Biochemist: An arginine juts from a helix of the Marinomonas flagellar protein FliT, facing an antibody Fv.

The target is: MFDMSHLTELSATLEQSVIEKDIEKIQLLCEENDRFILTIQPLENPVDNGKVKRFILLHQAATQLIRDVHAEMQKQLYQTNKTRKGVSKYKGVKNAE

The starting Fv is: VH: QVQLQESGPGLVKPSETLSLTCTVSGFSIKYEDWHWVRQAPGKGLEWLGVITSNGNTNYNTPFTSRLTISVDTSKNQFSLKLSSVTAADTAVYYCARAEVFYLAHWGQGTLVTVSS VL: EIVLTQSPDFQSVTPKEKVTITCRASQSVVDYLHWYQQKPDQSPKLLIKHASESMSGIPSRFSGSGSGTDFTLTINSLEAEDAATYYCQQSDSYPYTFGQGTKLEIK

Backbone model:
């Protein structure tokens, strides 16, 4: 259920996690918050809508940070895998000969 | 220990482009929001703009046609270019790192004078 | 865009006195209002974030309060080293804006 006090808590937690660059925590928070965001409806109070707007912007920035980090990790994993397969292929060729 | 250092020409001729660089040390420039703020002599602080961690920019309204903020991750630097300057652009220019919503770290500032 | 109006523009104060600086926003900034101190020929220094949260290493005599449109920076028992110009700044929306500043001098 949507709740402004819950939004405030989520905003503060996500902001601190982004400041600390705690990638695993940010990812977990973004996954949970994706579901919460689907429950958000337009509010009549401009102050509360301002808080929702800030939270959504923070969530978008956090999501993009996670995407960028994951892309870099995938690149590093591919290079490690290529090195590992190269060594394994060399040993396999030697043994087959 | 995060440190920011502005550098660039201290004197720029009217109608030319003001170009400044902020060198970041003790911290990676990646995944951060980087701001420029200026202060005309004897005046208050004026926010110029930001380049966010995903490369998006937001510029203060008077500067949207003249201002460019960019990042060079290989040099751990970000920069400001302000075109078509006049005497009104004479100011101390500060670079700053945001902790999301507030400017937590500031450079020492560099004076740029616009004069023929 | 959001205009921040500080009061007073200037104040000359005696050490040990309590000083109150106000910042009024032209529309609600929620708690995205931050306070900076700038001493002559120095860079601004962040004191208070999110209206009331003191930065690490800031003397306890500095405190902030308020939300929405009305904000206050308080200095309890002013010290001579607190002579500076103080600015509020909002980050509720782009463009970010600063108040015009409040200059404090020590008698």
């Amino acid at each position: 259920m949507f709740d402004m006090s819950h939004l405030t808590e989520l905003s503060a937690t996500l902001e601190q996690s982004v400041i600390e660059k705690d990638i695993e925590k940010i990812q977990l928070l973004c996954e949970e918050n994706d579901r919460f965001i689907l429950t958000i409806q337009p509010l009549e109070n401009p102050v509360d809508n301002g808080k929702v707007k800030r939270f959504i912007l923070l969530h978008q920035a956090a999501t993009q940070l996670i995407r960028d980090v994951h892309a870099e990790m995938q690149k590093q994993l591919y290079q490690t895998n290529k090195t590992r397969k190269g060594v394994s292929k060399y040993k396999g060729v030697k043994n087959a000969e | 220990q995060v440190q920011l250092q502005e550098s660039g020409p201290g004197l720029v001729k009217p109608s030319e482009t003001l170009s400044l660089t902020c060198t970041v040390s003790g911290f990676s420039i990646k995944y951060e929001d980087w701001h420029w703020v200026r202060q005309a002599p004897g005046k208050g602080l004026e926010w110029l703009g930001v380049i966010t961690s995903n490369g998006n920019t937001n510029y203060n309204t008077p500067f949207t046609s003249r201002l460019t903020i960019s990042v060079d991750t290989s040099k751990n630097q970000f920069s400001l270019k302000l075109s078509s300057v006049t005497a009104a652009d004479t100011a101390v220019y500060y670079c700053a790192r945001a902790e999301v919503f507030y400017l937590a770290h500031w450079g020492q500032g560099t004076l740029v004078t616009v004069s023929s | 865009e959001i205009v921040l109006t500080q009061s007073p523009d200037f104040q000359s104060v005696t050490p040990k006195e309590k000083v109150t600086i106000t910042c009024r926003a032209s529309q609600s900034v929620v708690d995205y209002l931050h306070w900076y101190q700038q001493k002559p020929d120095q860079s601004p220094k962040l004191l208070i974030k999110h209206a009331s949260e003191s930065m690490s290493g800031i003397p306890s005599r500095f405190s902030g309060s308020g939300s929405g449109t009305d904000f206050t920076l308080t200095i309890n028992s002013l010290e001579a080293e607190d002579a500076a110009t103080y600015y509020c700044q909002q980050s509720d929306s782009y463009p970010y804006t600063f108040g015009q500043g409040t200059k404090l001098e020590i008698k």

How do they meet?

Structural biologist: All structures and binding outcomes here are computed, with none measured experimentally. Binder residues carry HC or LC for heavy or light chain, numbered sequentially along each; unlabelled residues are FliT's. That arginine, R54, lies against HC F101 and LC Y32 and hydrogen-bonds to the backbone of LC S91 and LC D92. CDR-H3 also covers E15, V18 and I19, while CDR-H1 reaches K21, L65, D68 and V69.

Biochemist: Taking that as our template, is there any binding benefit from HC E99->S?

Structural biologist: None; it's a predicted liability. This CDR-H3 glutamate rests against I19, and with serine the complex can't be placed reliably. Its reach or its charge may matter.

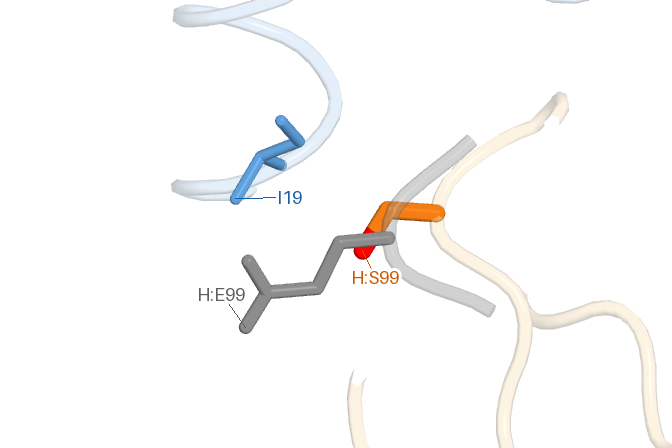
HC E99->S beside I19, with the old side chain gray, the new one orange and target residues blue. Throughout, dashed lines are the polar contacts of just the one model drawn; the text goes by what most predictions agree on, which may be fewer bonds.

Biochemist: Which binds more tightly, the HC N54->R variant or the template?

Structural biologist: Neither; they're predicted to be equivalent. In CDR-H2, arginine keeps asparagine's contact with Q64 and adds a salt bridge to D68. The binder shifts, bringing LC V30 onto G50 but separating HC F101 and LC S91 from target R54, so gains and losses may cancel. The template stays.

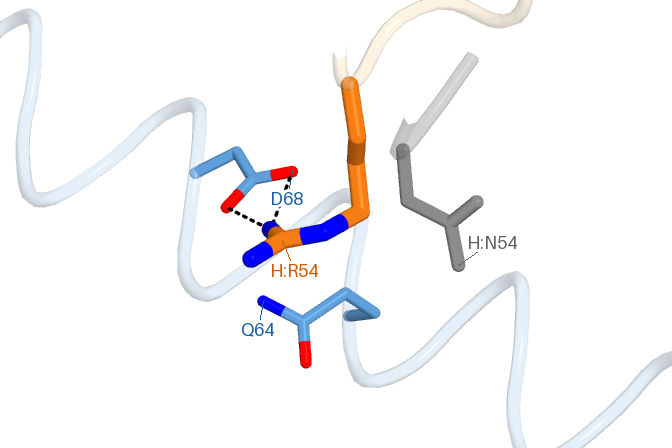
HC N54->R with Q64 and D68.

Biochemist: Tell me whether HC N54->S affects binding.

Structural biologist: It isn't predicted to. The binder moves, and the smaller serine gives up Q64 and only grazes D68, suggesting that the Q64 contact contributes little.

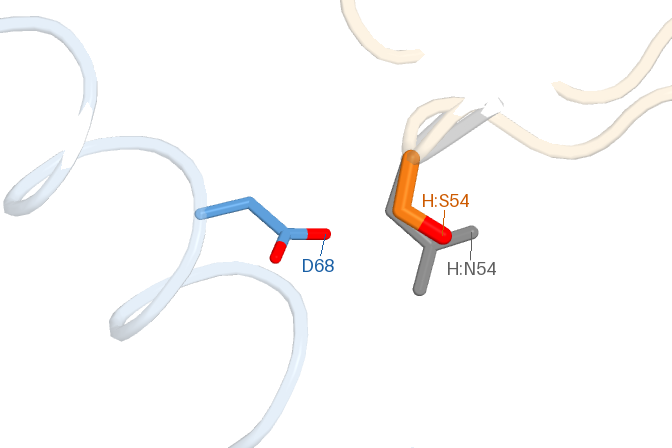
HC N54->S near D68, with the old binder overlaid on the new pose.

Biochemist: Any benefit from HC Y31->F?

Structural biologist: No predicted benefit, no harm. This CDR-H1 ring still covers L65, D68 and V69. Its backbone hydrogen bond to K21 goes as the binder shifts, as do both LC backbone bonds to R54, so the ring's packing may count for more.

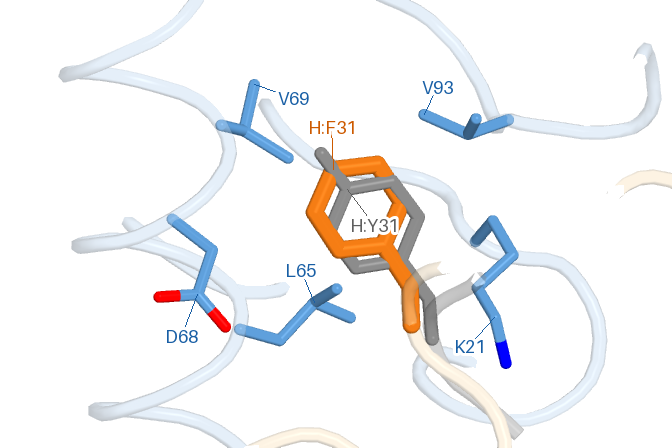
HC Y31->F among K21, L65, D68 and V69.

Biochemist: Compare LC S93->E with the template: which binds better?

Structural biologist: They look equivalent in the prediction. The CDR-L3 serine only brushes R54, and glutamate finds no lasting partner despite its complementary charge. The binder resettles, losing LC S91's bond to R54.

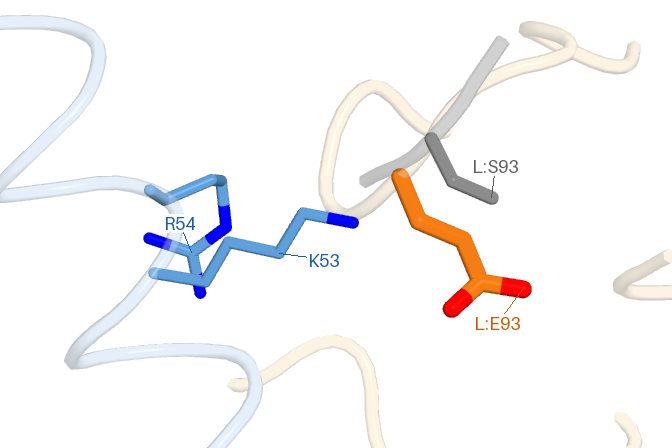
LC S93->E near K53 and R54.

Biochemist: Does HC E32->Y affect binding?

Structural biologist: It seems to: predicted binding weakens. The CDR-H1 glutamate forms a salt bridge with K21 that neutral tyrosine cannot make. That is a plausible cause, though the variant has no dependable modelled arrangement.

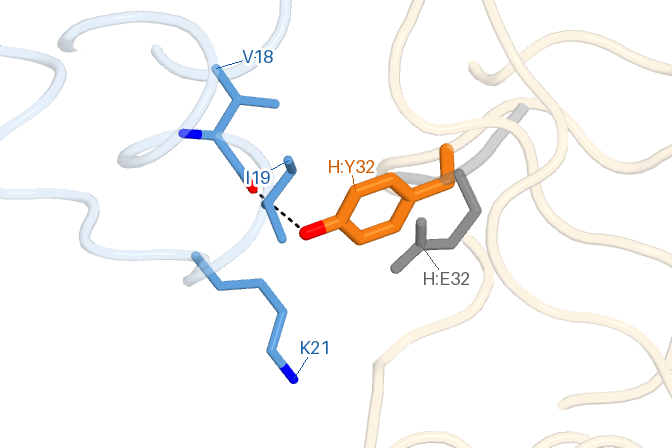
HC E32->Y with V18, I19 and K21.

Biochemist: Any benefit from HC E32->R together with LC S93->V?

Structural biologist: None; the pair is a large predicted liability, and its placement is uncertain. Arginine may repel K21 where glutamate attracts it, but valine also replaces the serine near R54, so I can't divide the blame.

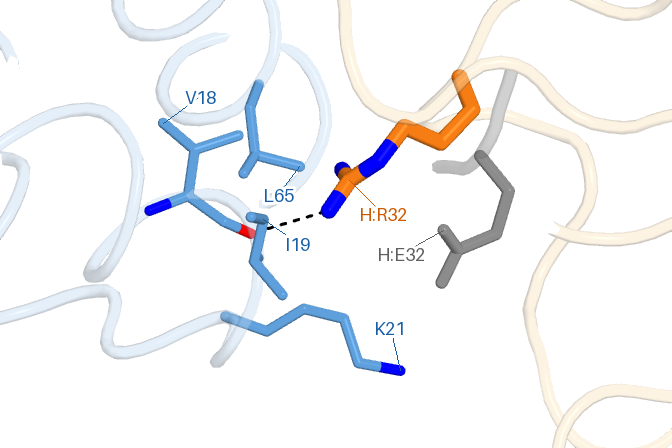
HC E32->R with V18, I19, K21 and L65.

Biochemist: Which binds more tightly, LC Y32->F or the template?

Structural biologist: The variant, by prediction, and it becomes the template. Without its hydroxyl, this CDR-L1 ring touches L57 as well as R54, perhaps suiting the nonpolar leucine better. The binder repositions: HC V100 meets L58, HC F101 meets L57, and both leave E15, which gains a hydrogen bond from HC Y102. HC N54 leaves Q64.

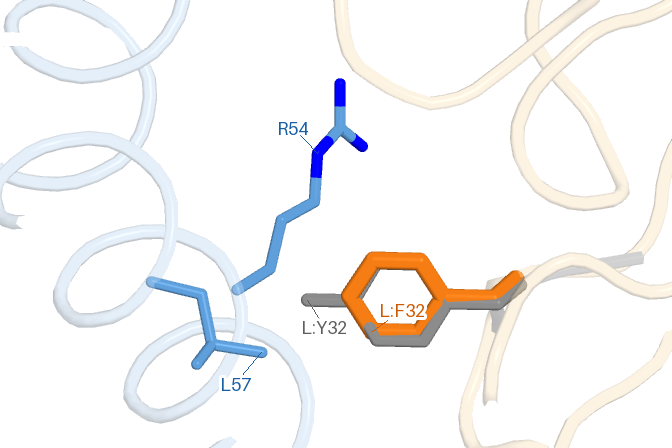
LC Y32->F with R54 and L57, the old binder overlaid on the new pose.

Biochemist: Tell me whether HC F101->I changes binding.

Structural biologist: It seems to: modelled binding weakens. The CDR-H3 phenylalanine lies against L57 and L58, whereas isoleucine holds no stable contact, presumably lacking the reach. LC F32 picks up K53, but LC E53 approaches the similarly charged E15.

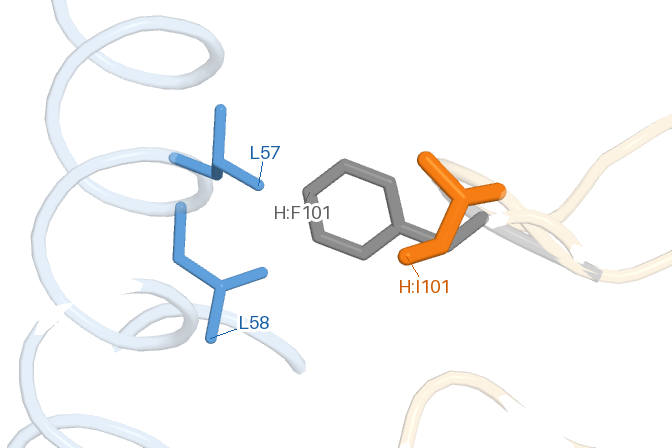
HC F101->I beside L57 and L58.

Biochemist: Any gain from HC V100->L?

Structural biologist: Neither gain nor harm is predicted. Leucine adds E15 and I19 to valine's contacts with V18 and L58. However, neighbouring HC F101 loses L58, and like charges draw together, LC K49 with R54 and LC E53 with E15, possibly offsetting the extra packing.

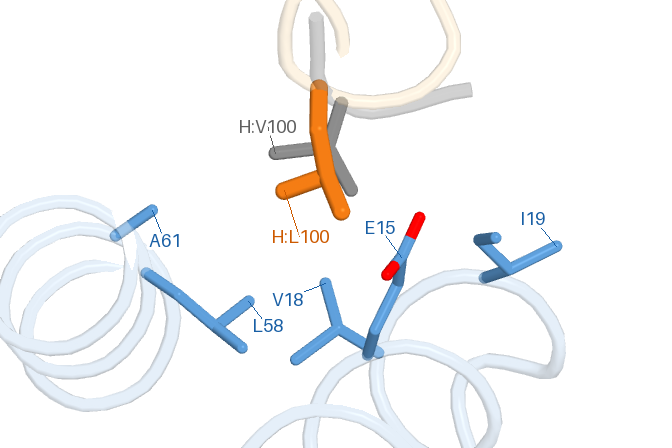
HC V100->L among E15, V18, I19 and L58.

Biochemist: Between LC K49->A and the template, which binds better?

Structural biologist: The template, by a wide predicted margin. This framework lysine forms a salt bridge with E15. Alanine has neither its length nor its charge, and no trustworthy arrangement emerges, suggesting that the bridge is an anchor.

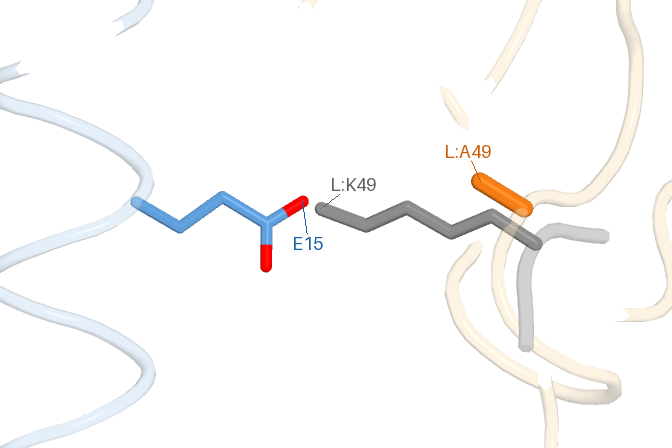
LC K49->A near E15.

Biochemist: Does LC K49->H affect binding?

Structural biologist: Apparently: computed binding weakens. Histidine, shorter and mostly uncharged, merely skims E15 and R54. Both substitutions here fit a need for a positive charge that reaches E15.

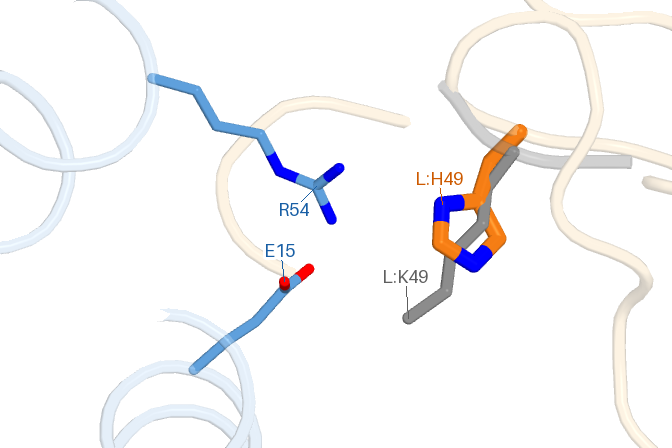
LC K49->H with E15 and R54.

Biochemist: Any benefit from HC Y31->V?

Structural biologist: None; it's expected to hurt. Valine keeps L65 and V69 and adds D68, but loses the backbone bond to K21. HC K30 gains E72 and HC S53 hydrogen-bonds to D68, while LC E53 nears E15. These mixed changes don't clearly explain the drop; perhaps valine covers the patch less fully than a ring.

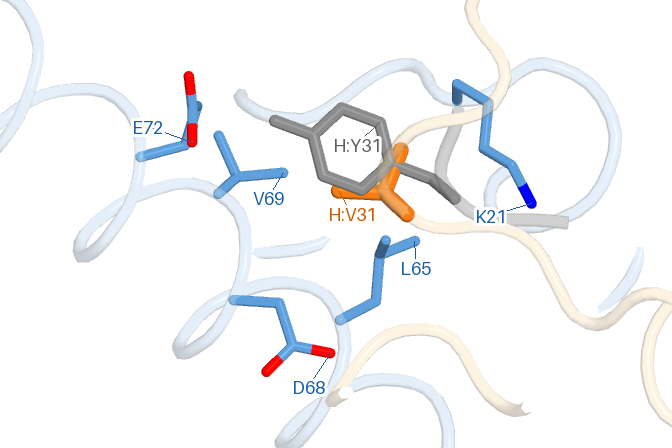
HC Y31->V among K21, L65, D68, V69 and E72.

Biochemist: Compare HC F101->W with the template: which holds tighter?

Structural biologist: The variant is predicted to, making it the new template. Tryptophan retains L57 and L58 and extends to R54; its broad ring plausibly suits both leucines and arginine. LC D31 also settles against R54, although LC D92 loses a salt bridge to K53.

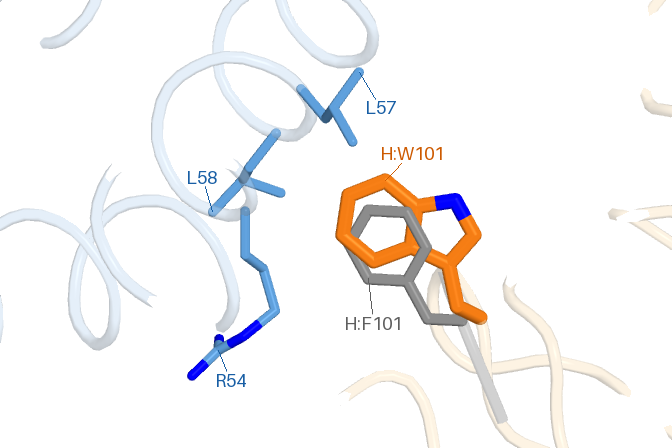
HC F101->W with R54, L57 and L58.

Biochemist: Tell me whether HC Y31->Q plus LC H50->W affects binding.

Structural biologist: It seems to: predicted binding falls. Glutamine keeps L65 and the backbone bond to K21, but stops packing against K21 and V69, and HC K30 loses its salt bridge to E72. In CDR-L2, tryptophan retains histidine's R54 contact and adds packing and a hydrogen bond with E15. Neither substitution's effect is isolated.

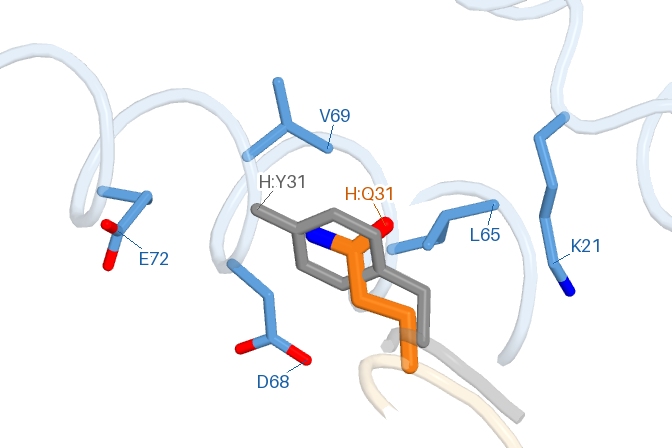
HC Y31->Q among K21, L65, V69 and E72.

Biochemist: Any benefit from HC Y31->F with HC E99->D?

Structural biologist: Yes, a predicted benefit, and both enter the template. Phenylalanine loses the backbone bond but keeps packing against K21, L65 and V69, adding D68 and E72. The shorter aspartate still touches I19. HC E32 stops packing against K21, and HC R97 no longer sits near that lysine, possibly easing repulsion. HC Y31->F alone is neutral on a different template, so the credit stays with the pair.

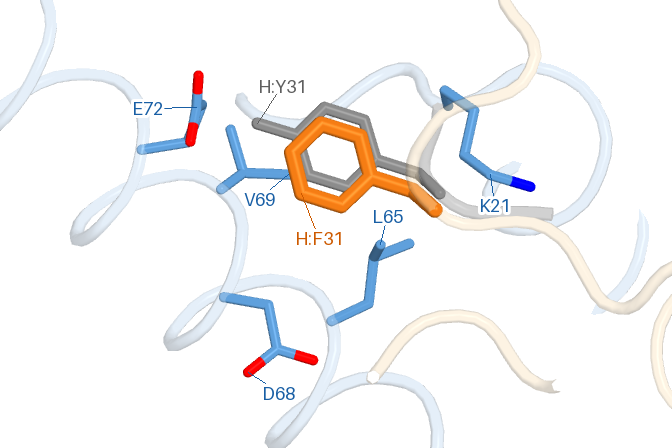
HC Y31->F among K21, L65, D68, V69 and E72.

Biochemist: Which binds more tightly, HC W101->F or the template?

Structural biologist: The template, in the prediction. Phenylalanine keeps both leucines but loses R54, and LC D31 stops packing there too. HC V100 trades L58 for V18. An LC H50 hydrogen bond to E15 and an LC D92 salt bridge to K53 apparently don't make up for the smaller ring.

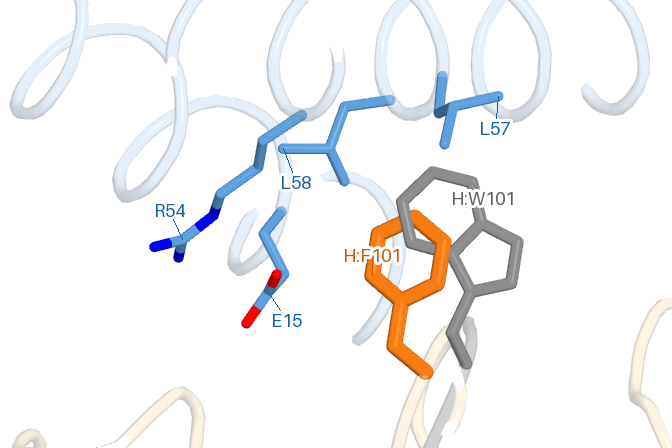
HC W101->F with E15, R54, L57 and L58.

Biochemist: Does HC F27->Q affect binding?

Structural biologist: Not in the prediction, so the template stands. This CDR-H1 phenylalanine scarcely reaches I19 and K21, and glutamine makes no persistent contact, so there is probably little to lose.

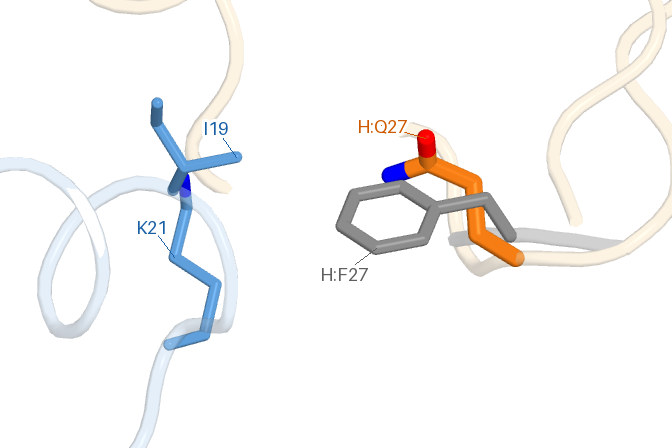
HC F27->Q near I19 and K21.

Biochemist: Which design comes out best overall?

Structural biologist: The one carrying LC Y32->F, HC F101->W, HC Y31->F and HC E99->D. It is predicted to bind far better than the start, with a confidently modelled interface.

Its sequence is: VH: QVQLQESGPGLVKPSETLSLTCTVSGFSIKFEDWHWVRQAPGKGLEWLGVITSNGNTNYNTPFTSRLTISVDTSKNQFSLKLSSVTAADTAVYYCARADVWYLAHWGQGTLVTVSS VL: EIVLTQSPDFQSVTPKEKVTITCRASQSVVDFLHWYQQKPDQSPKLLIKHASESMSGIPSRFSGSGSGTDFTLTINSLEAEDAATYYCQQSDSYPYTFGQGTKLEIK

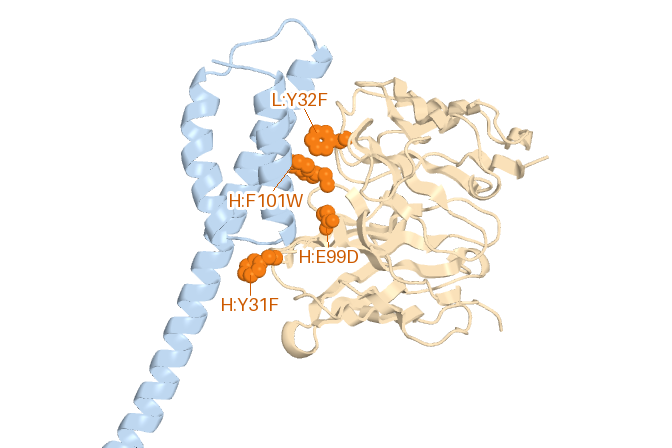
The whole final complex, with FliT pale blue, the binder pale orange and side chains that differ from the start as orange spheres.

Biochemist: So what does FliT want from a binder?

Structural biologist: The predictions favor aromatic rings on two helical patches: HC W101 and LC F32 around R54 and L57, with the tryptophan reaching L58, and HC F31 across L65 and V69. They also favor complementary charges, with LC K49 facing E15 and HC E32 facing K21, plus an acidic side chain such as HC D99 beside I19. In the final model, LC D31 and LC E53 also pair with R54, and HC K30 with E72.

They argue against shrinking the ring at HC 101, dropping the aromatic at HC 31, putting serine at HC 99, or removing the charges at LC 49 and HC 32. The single substitutions at HC 27, HC 54, HC 100 and LC 93 make little predicted difference, even where they add contacts.